User: What chemical problem does this site on the bacterial TfoX N-terminal domain-containing protein pose for a nanobody?

Model: It mixes oily, aromatic side chains with positively charged and polar ones, across strands and loops. A binder has to cover the oily parts without stranding polar groups away from water. The structures and binding changes discussed here all come from computation, not measurement.

User: Here is the target: MAPKHDGFRDFVLDQLNGLPGLTHRAMFGGYGLYCGRVFFGIIHKGRLYFKTNAATAPRYREREMKRFRPNAKQTLNTYYEVPVDVLEDAGELTIWAQQASNL

And the starting nanobody: QVQLVESGGGLVQAGGSLRLSCAASGYTISDGMFGWYRQAPGKERELVAGIQVEIGWLYYADSVKGRFTISRDNAKNTVYLQMNSLKPEDTAVYYCAANPDTSRRFGYWGQGTQVTVSS

Folding the sequences together gives this model.
Amino acid sequence: MAPKHDGFRDFVLDQLNGLPGLTHRAMFGGYGLYCGRVFFGIIHKGRLYFKTNAATAPRYREREMKRFRPNAKQTLNTYYEVPVDVLEDAGELTIWAQQASNL
Amino acid sequence: QVQLVESGGGLVQAGGSLRLSCAASGYTISDGMFGWYRQAPGKERELVAGIQVEIGWLYYADSVKGRFTISRDNAKNTVYLQMNSLKPEDTAVYYCAANPDTSRRFGYWGQGTQVTVSS
């Protein structure tokens, strides 16, 4: 049930410790991230993905981030992997997470 | 209160098809997560197919990929499992389950519906 990379989940949650209303739920070998009732993020197989729209997706694409593909037959077009430099900076990660949760 | 009611089980020949339905009340299927589980005699309950409704994230167990399809009808507040090319190994009680997006206890379950596939 829990993914084999539980340490990565814990790292992400710790980085986002300052995000009010953050919760997470296990799903399909990973986790969904919520701010209040808003689903905004995915943890899956050691990677973090945030929700995007037409205005926010370019900053992910400029960093050559890929869309979330949970399996060979499915791509979730509005979820992009968070760049590692953003992931490792708690302040910046929180800003990107807040942006994703407001879409 | 949440209720899930399965229907559509029965006896079918190998190679046949069945469509299971899970009608929900007290819970809106337009958000959250649904799963179809099955339990064969002497075995643990296993997740067969699932959907995270908000973003359309689909899951299928390897044993049913290409044969089973999960779908929903929001107007009827109902989730379906289309089971094609059935095998005797698919014989089990099938349960619909919902995991609402809350901090409360999770795992609402239906009563189960028997699927028996004869060789």

Numbering sequentially along each chain, how do they meet?

Model: In the binder's CDR2 loop, Trp57 lies against target Met27, Phe28, Ile42, His44, Phe68 and Pro70, while Ile55 meets Phe39, Ile42, Leu76 and Tyr79. The backbone of binder Gly56 and Leu58 hydrogen-bonds to target Gln74. CDR1's Met33 rests on target Met27 and Phe28, and CDR3's Asp101 forms a salt bridge with target Arg25. Every change is made in the binder and judged against the running best.

User: Is the predicted effect of Gly50Ala on affinity positive, negative or null?

Model: Negative. Gly50, in CDR2, only grazes target Phe28. Alanine presses against that ring, and binder Gln52 joins it, yet the extra contact doesn't pay. The spot may be too tight for a methyl group.

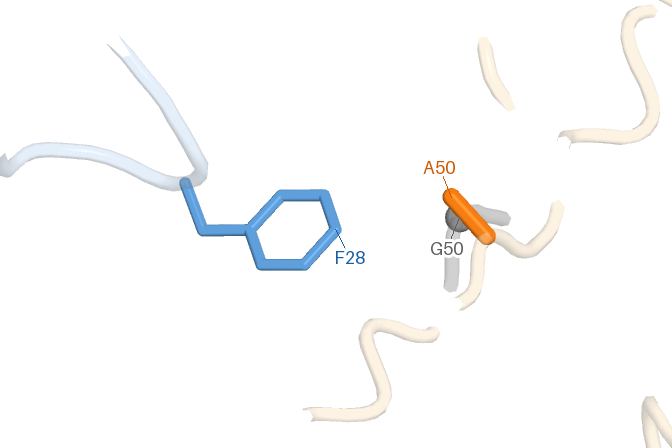
Gly50Ala beside target Phe28, with the old side chain gray, the new one orange and target residues blue. In every panel, a dashed line is a polar contact in that particular model; the text goes by what most predictions agree on, which may be fewer bonds.

User: Would you expect Ile51Tyr with Glu54Ala to loosen the binder's hold?

Model: Yes, the predicted hold loosens sharply. In CDR2, Ile51 just brushes target Phe28 and Glu54 has no lasting contact. The variant cannot be placed reliably on the target, so contacts offer no explanation, and neither change can be blamed alone.

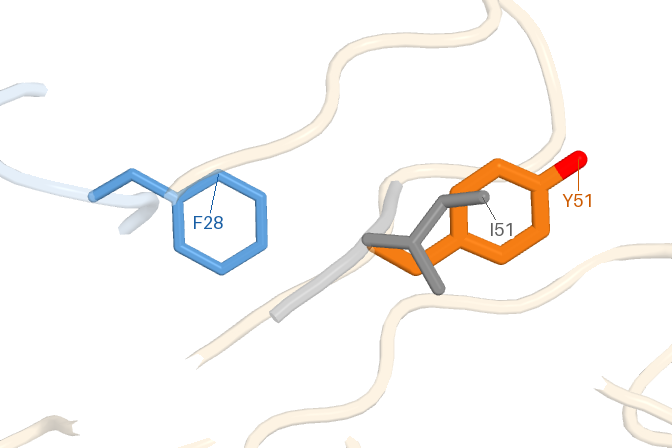
Ile51Tyr near target Phe28.

User: What happens to computed affinity when Gly50Thr is introduced?

Model: It falls steeply. No dependable binding arrangement emerges. Threonine puts a branched side chain where glycine has only hydrogen, which fits the idea of little room beside target Phe28.

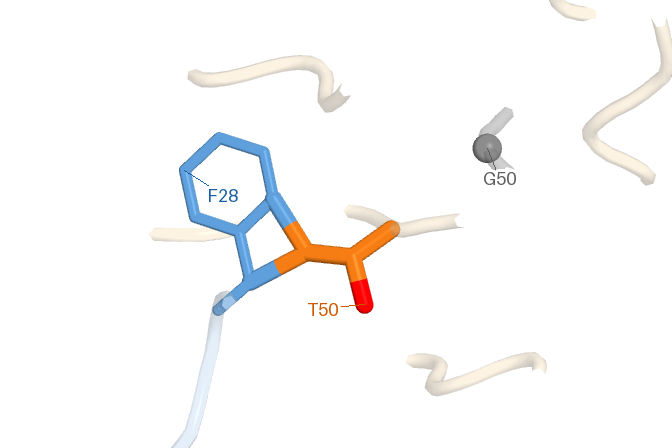
Gly50Thr near target Phe28.

User: Would you keep Ile55Leu or drop it?

Model: Drop it; predicted binding suffers. Leucine retains isoleucine's partners and adds target Met27, and binder Glu54 reaches target Phe39, but binder Trp57 loses target Ile42. Moving the side chain's branch point may disturb how these CDR2 neighbors share the oily patch.

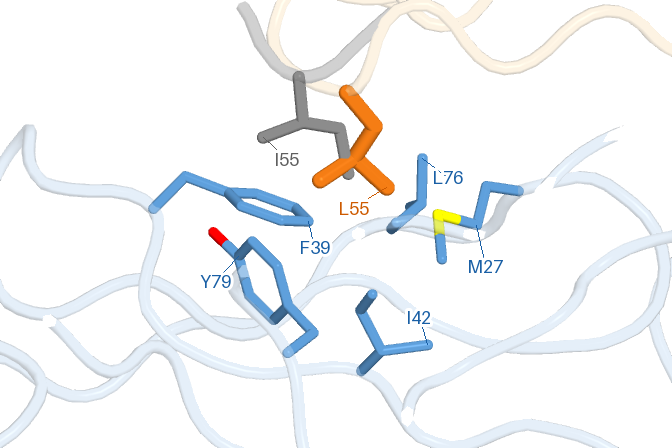
Ile55Leu among target Met27, Phe39, Ile42, Leu76 and Tyr79.

User: Is the modelled effect of Gly50Ser positive, negative or null?

Model: Strongly negative. Again the binder has no trustworthy placement. Serine is small, but it still adds bulk, along with a hydroxyl that may lack a partner near target Phe28.

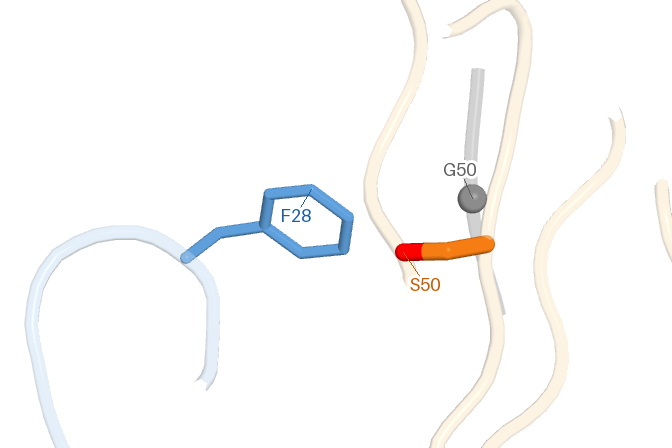
Gly50Ser near target Phe28.

User: Should Gly50Ser together with Trp57Tyr loosen the hold?

Model: Yes, it is predicted to loosen greatly. Tyrosine offers less ring surface to the broad patch that tryptophan covers, from target Met27 to Pro70. But Gly50Ser alone already leaves the binding arrangement uncertain, as it is here, so this says little about tyrosine.

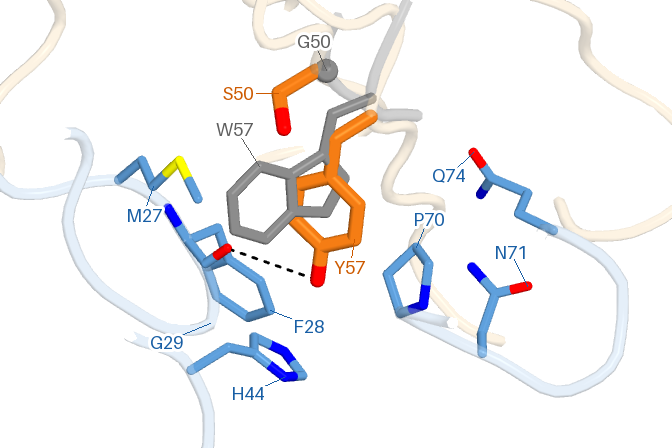
Trp57Tyr and Gly50Ser, with target Met27, Phe28, His44, Pro70 and Gln74.

User: What does Phe106Glu do to predicted affinity?

Model: Affinity rises. Phe106, in CDR3, has no stable contact with the target, whereas glutamate comes just within reach of target Arg25. The contact is faint, but a negative charge near that arginine plausibly helps. This design becomes the running best.

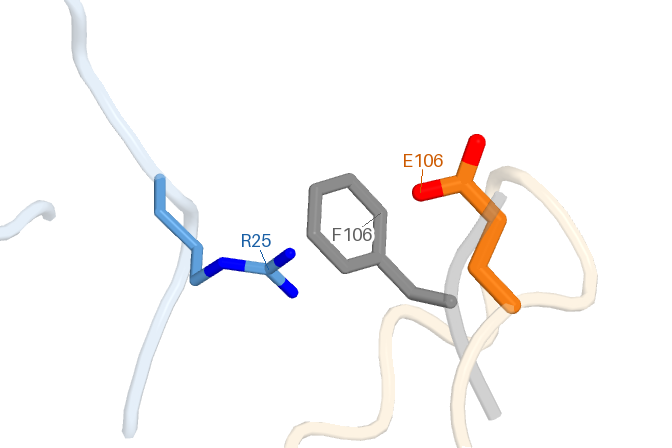
Phe106Glu near target Arg25.

User: Keep or drop the design with Met33Asp and Ile51Asn?

Model: Drop it; computed binding suffers badly. Asp33 forms a salt bridge with target Arg25 and still meets Phe28, but gives up Met27. Asn51 skims target Phe28 as isoleucine does. The binder shifts: its Glu54 picks up target Arg25, Tyr34 and Phe39, while its Gln52 loses Phe39 and its Trp57 loses Leu76. New salt bridges apparently don't repay the lost packing, though the two changes can't be separated.

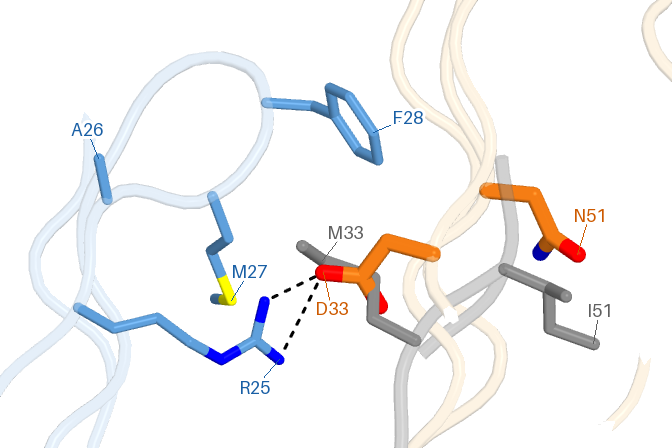
Met33Asp and Ile51Asn, with target Arg25, Ala26, Met27 and Phe28.

User: Is Asn99Trp predicted to be positive, negative or null?

Model: About null. Old and new CDR3 side chains alike hardly reach target Arg25. Binder Leu58 and Asp101 gain backbone hydrogen bonds to target Asn71 and Arg25 respectively, and binder Thr102 meets target Tyr34, without net benefit. The running best retains Asn99.

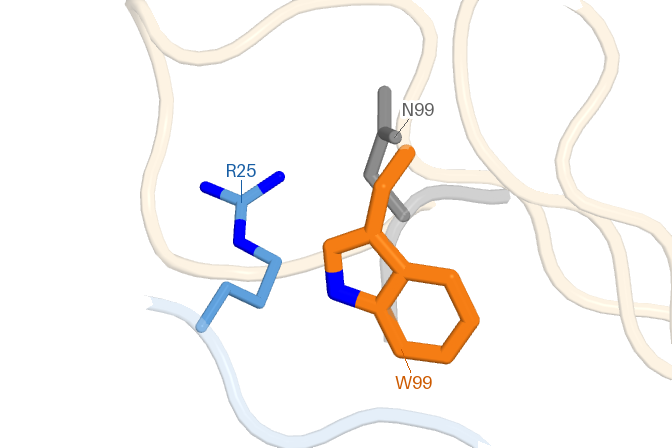
Asn99Trp near target Arg25.

User: Would you expect Leu58Phe to weaken the grip?

Model: Yes, the modelled grip weakens. Phenylalanine preserves the packing and backbone bond with target Gln74 and adds a backbone bond to Asn71. However, binder Gln52 loses target Phe39 and binder Trp57 loses Leu76, suggesting that the larger ring nudges CDR2 off its seat.

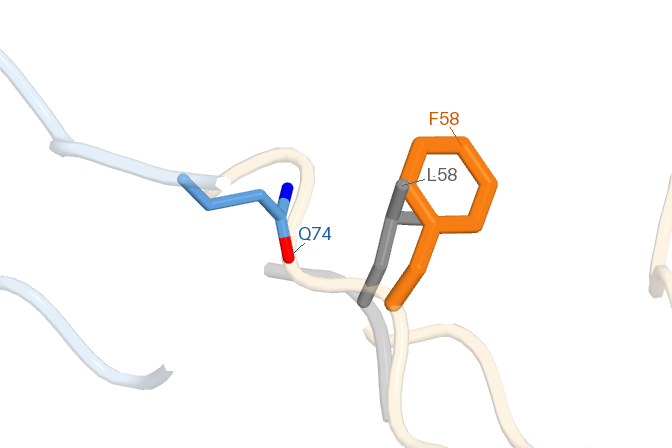
Leu58Phe beside target Gln74.

User: What happens to computed affinity with Met33Leu?

Model: It rises. Both side chains lie against target Met27 and Phe28, so the contacts don't explain the gain. Leucine is less flexible and may fit this oily spot at a lower cost in lost motion. It joins Glu106 in the running best.

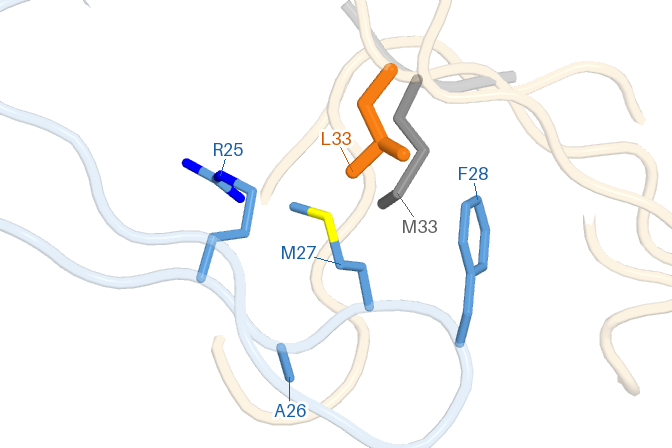
Met33Leu with target Arg25, Ala26, Met27 and Phe28.

User: Would you keep Gly56Asn?

Model: Either way; predicted binding hardly shifts. The hydrogen bond to target Gln74 uses the binder's backbone, which asparagine supplies just as well. The running best stays with glycine.

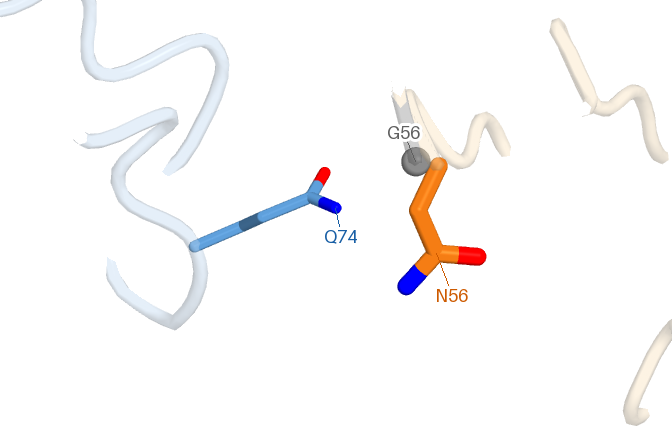
Gly56Asn beside target Gln74.

User: Is the computed effect of Ile55Phe positive, negative or null?

Model: Heavily negative. Isoleucine nestles among target Phe39, Leu76 and Tyr79, but with phenylalanine no reliable complex is predicted. The pocket probably cannot take a rigid ring, however oily.

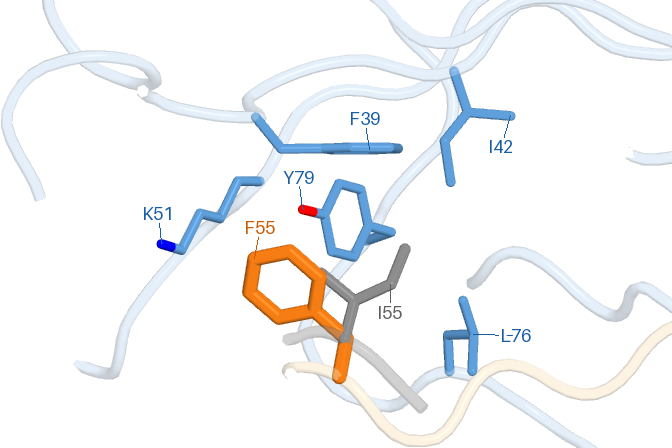
Ile55Phe with target Phe39, Ile42, Lys51, Leu76 and Tyr79.

User: Would Phe34Leu with Tyr59Val loosen the hold?

Model: Yes, it loosens in the prediction. CDR1's Phe34 lightly touches target Phe28, and leucine loses that contact. In CDR2, Val59 still meets the same ring, with less surface to offer than tyrosine. Binder Asp31 gains a salt bridge to target Arg37, but thinner cover around Phe28 may outweigh it. Either change could be responsible.

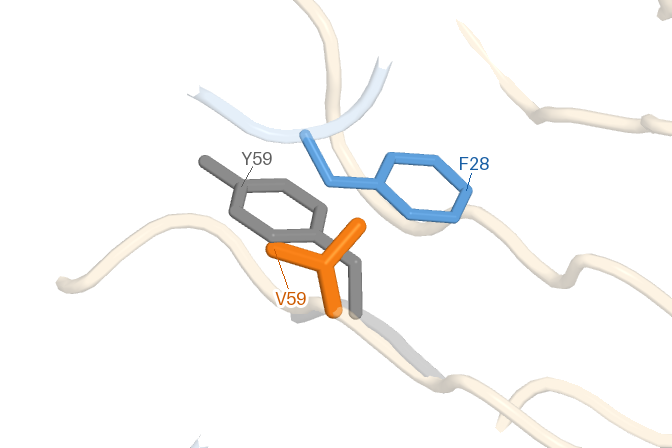
Tyr59Val beside target Phe28.

User: What happens to modelled affinity when Asn99Trp and Asp101Pro come together?

Model: It rises. Position 99 trades a backbone bond to target Arg25 for tryptophan packing against it, a pairing that suits arginine's flat, charged end. Position 101 leaves Arg25, and proline settles on target Tyr34 and Arg37. Binder Thr102 also meets Arg37, and binder Ser103 hydrogen-bonds to Arg25, while a salt bridge that Glu106 makes to Arg25 in the running best disappears. Since Asn99Trp alone is neutral in an earlier design, proline may shape CDR3 so the tryptophan can contribute, but proline is untested alone. Both changes are carried forward.

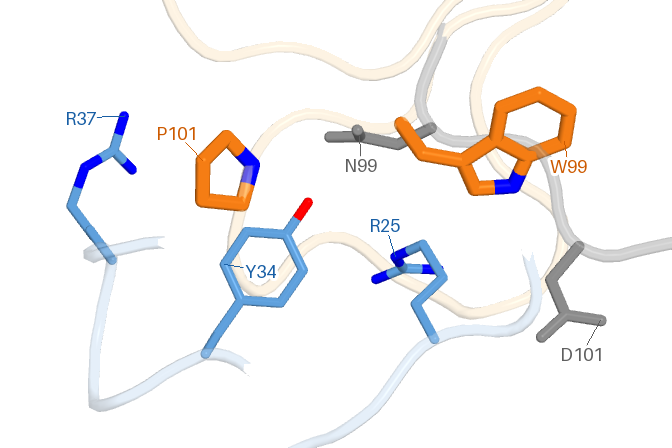
Asp101Pro and Asn99Trp with target Arg25, Tyr34 and Arg37, the old binder overlaid on the new pose.

User: Keep or drop Ile55Val with Leu58Ile?

Model: Either way; computed binding is about the same. Val55 still reaches target Phe39, Leu76 and Tyr79. Ile58 retains the backbone bond to target Gln74 but not the packing, and framework Leu47 loses target Phe28. These losses appear tolerable, and the running best stands.

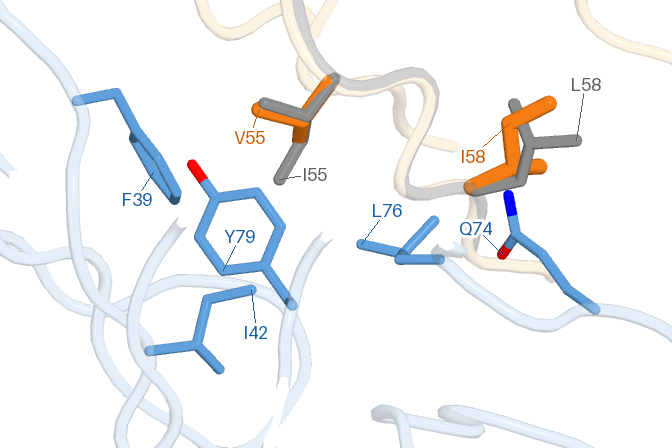
Ile55Val and Leu58Ile with target Phe39, Ile42, Gln74, Leu76 and Tyr79.

User: Is Leu33Lys positive, negative or null for predicted affinity?

Model: Negative. Lysine still lies along target Met27 and Phe28 and hydrogen-bonds to the backbone of Ala26, but loses leucine's packing on Arg25. Binder Gln52 gains target Met27, and binder Pro100 a backbone bond to Arg25. A positive charge in an oily spot next to arginine probably costs more than these bring.

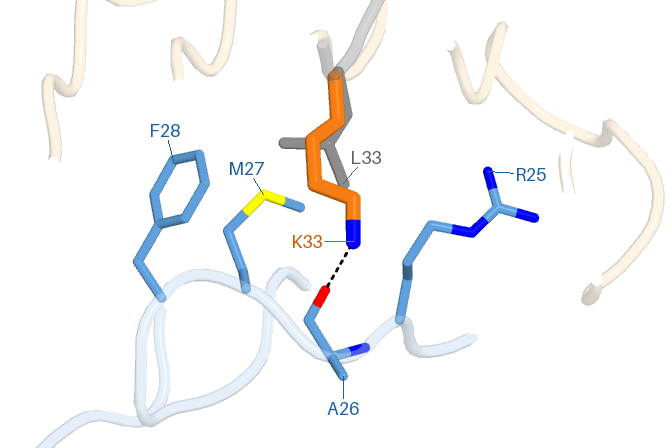
Leu33Lys with target Arg25, Ala26, Met27 and Phe28.

User: Would you expect Ile55Val alone to loosen the hold?

Model: No, the predicted hold is essentially unchanged. Valine stays against target Phe39 and Tyr79 but lets go of Leu76. Like isoleucine it branches close to the backbone, which may matter more than length. The running best keeps isoleucine.

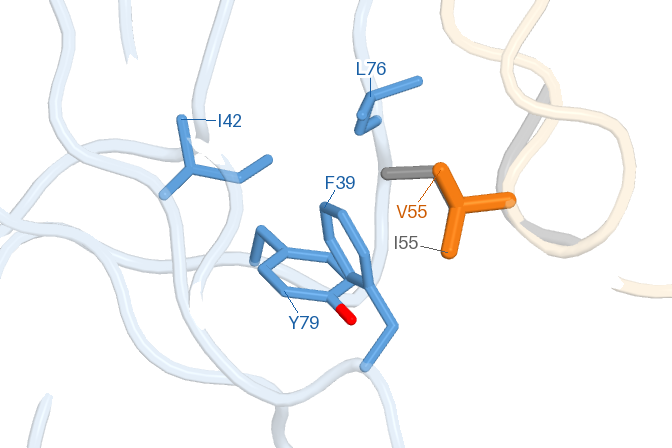
Ile55Val with target Phe39, Ile42, Leu76 and Tyr79.

User: Which design is best overall?

Model: The one carrying Met33Leu, Asn99Trp, Asp101Pro and Phe106Glu. It is predicted to bind far better than the start, and its interface is modelled with confidence.

Its sequence is: QVQLVESGGGLVQAGGSLRLSCAASGYTISDGLFGWYRQAPGKERELVAGIQVEIGWLYYADSVKGRFTISRDNAKNTVYLQMNSLKPEDTAVYYCAAWPPTSRREGYWGQGTQVTVSS

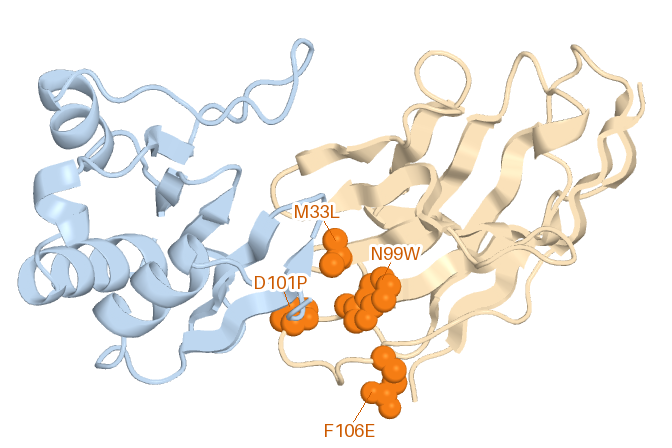
The whole final complex, target pale blue and binder pale orange, with side chains that differ from the start as orange spheres.

User: So what does this target want from a binder?

Model: The predictions favor closely fitted hydrophobic packing. Binder Trp57 spans the patch around target Met27, Phe28 and Phe68, though no design tests it alone. Leu33 suits the spot by Met27 and Phe28, with Leu47 and Tyr59 also covering that ring. Position 55 does best with isoleucine or valine against target Phe39 and Tyr79, and position 50 with glycine. The backbone at 56 and 58 bonds to target Gln74, tolerating asparagine at 56 and, alongside Val55, isoleucine at 58.

Toward target Arg25, Tyr34 and Arg37, the predictions favor Trp99 paired with Pro101, supported by Ser103's hydrogen bonding. Glutamate at 106 helps when introduced, although its salt bridge does not persist. At the edges, binder Asp31 and Glu54 pair with target Arg37 and Lys51.

The predictions disfavor added bulk at 50, leucine or phenylalanine at 55, phenylalanine at 58, lysine and perhaps any charge at 33, and shrinking Phe34 and Tyr59 together. An extra hydrogen bond or salt bridge seems a poor trade when it disturbs the packing.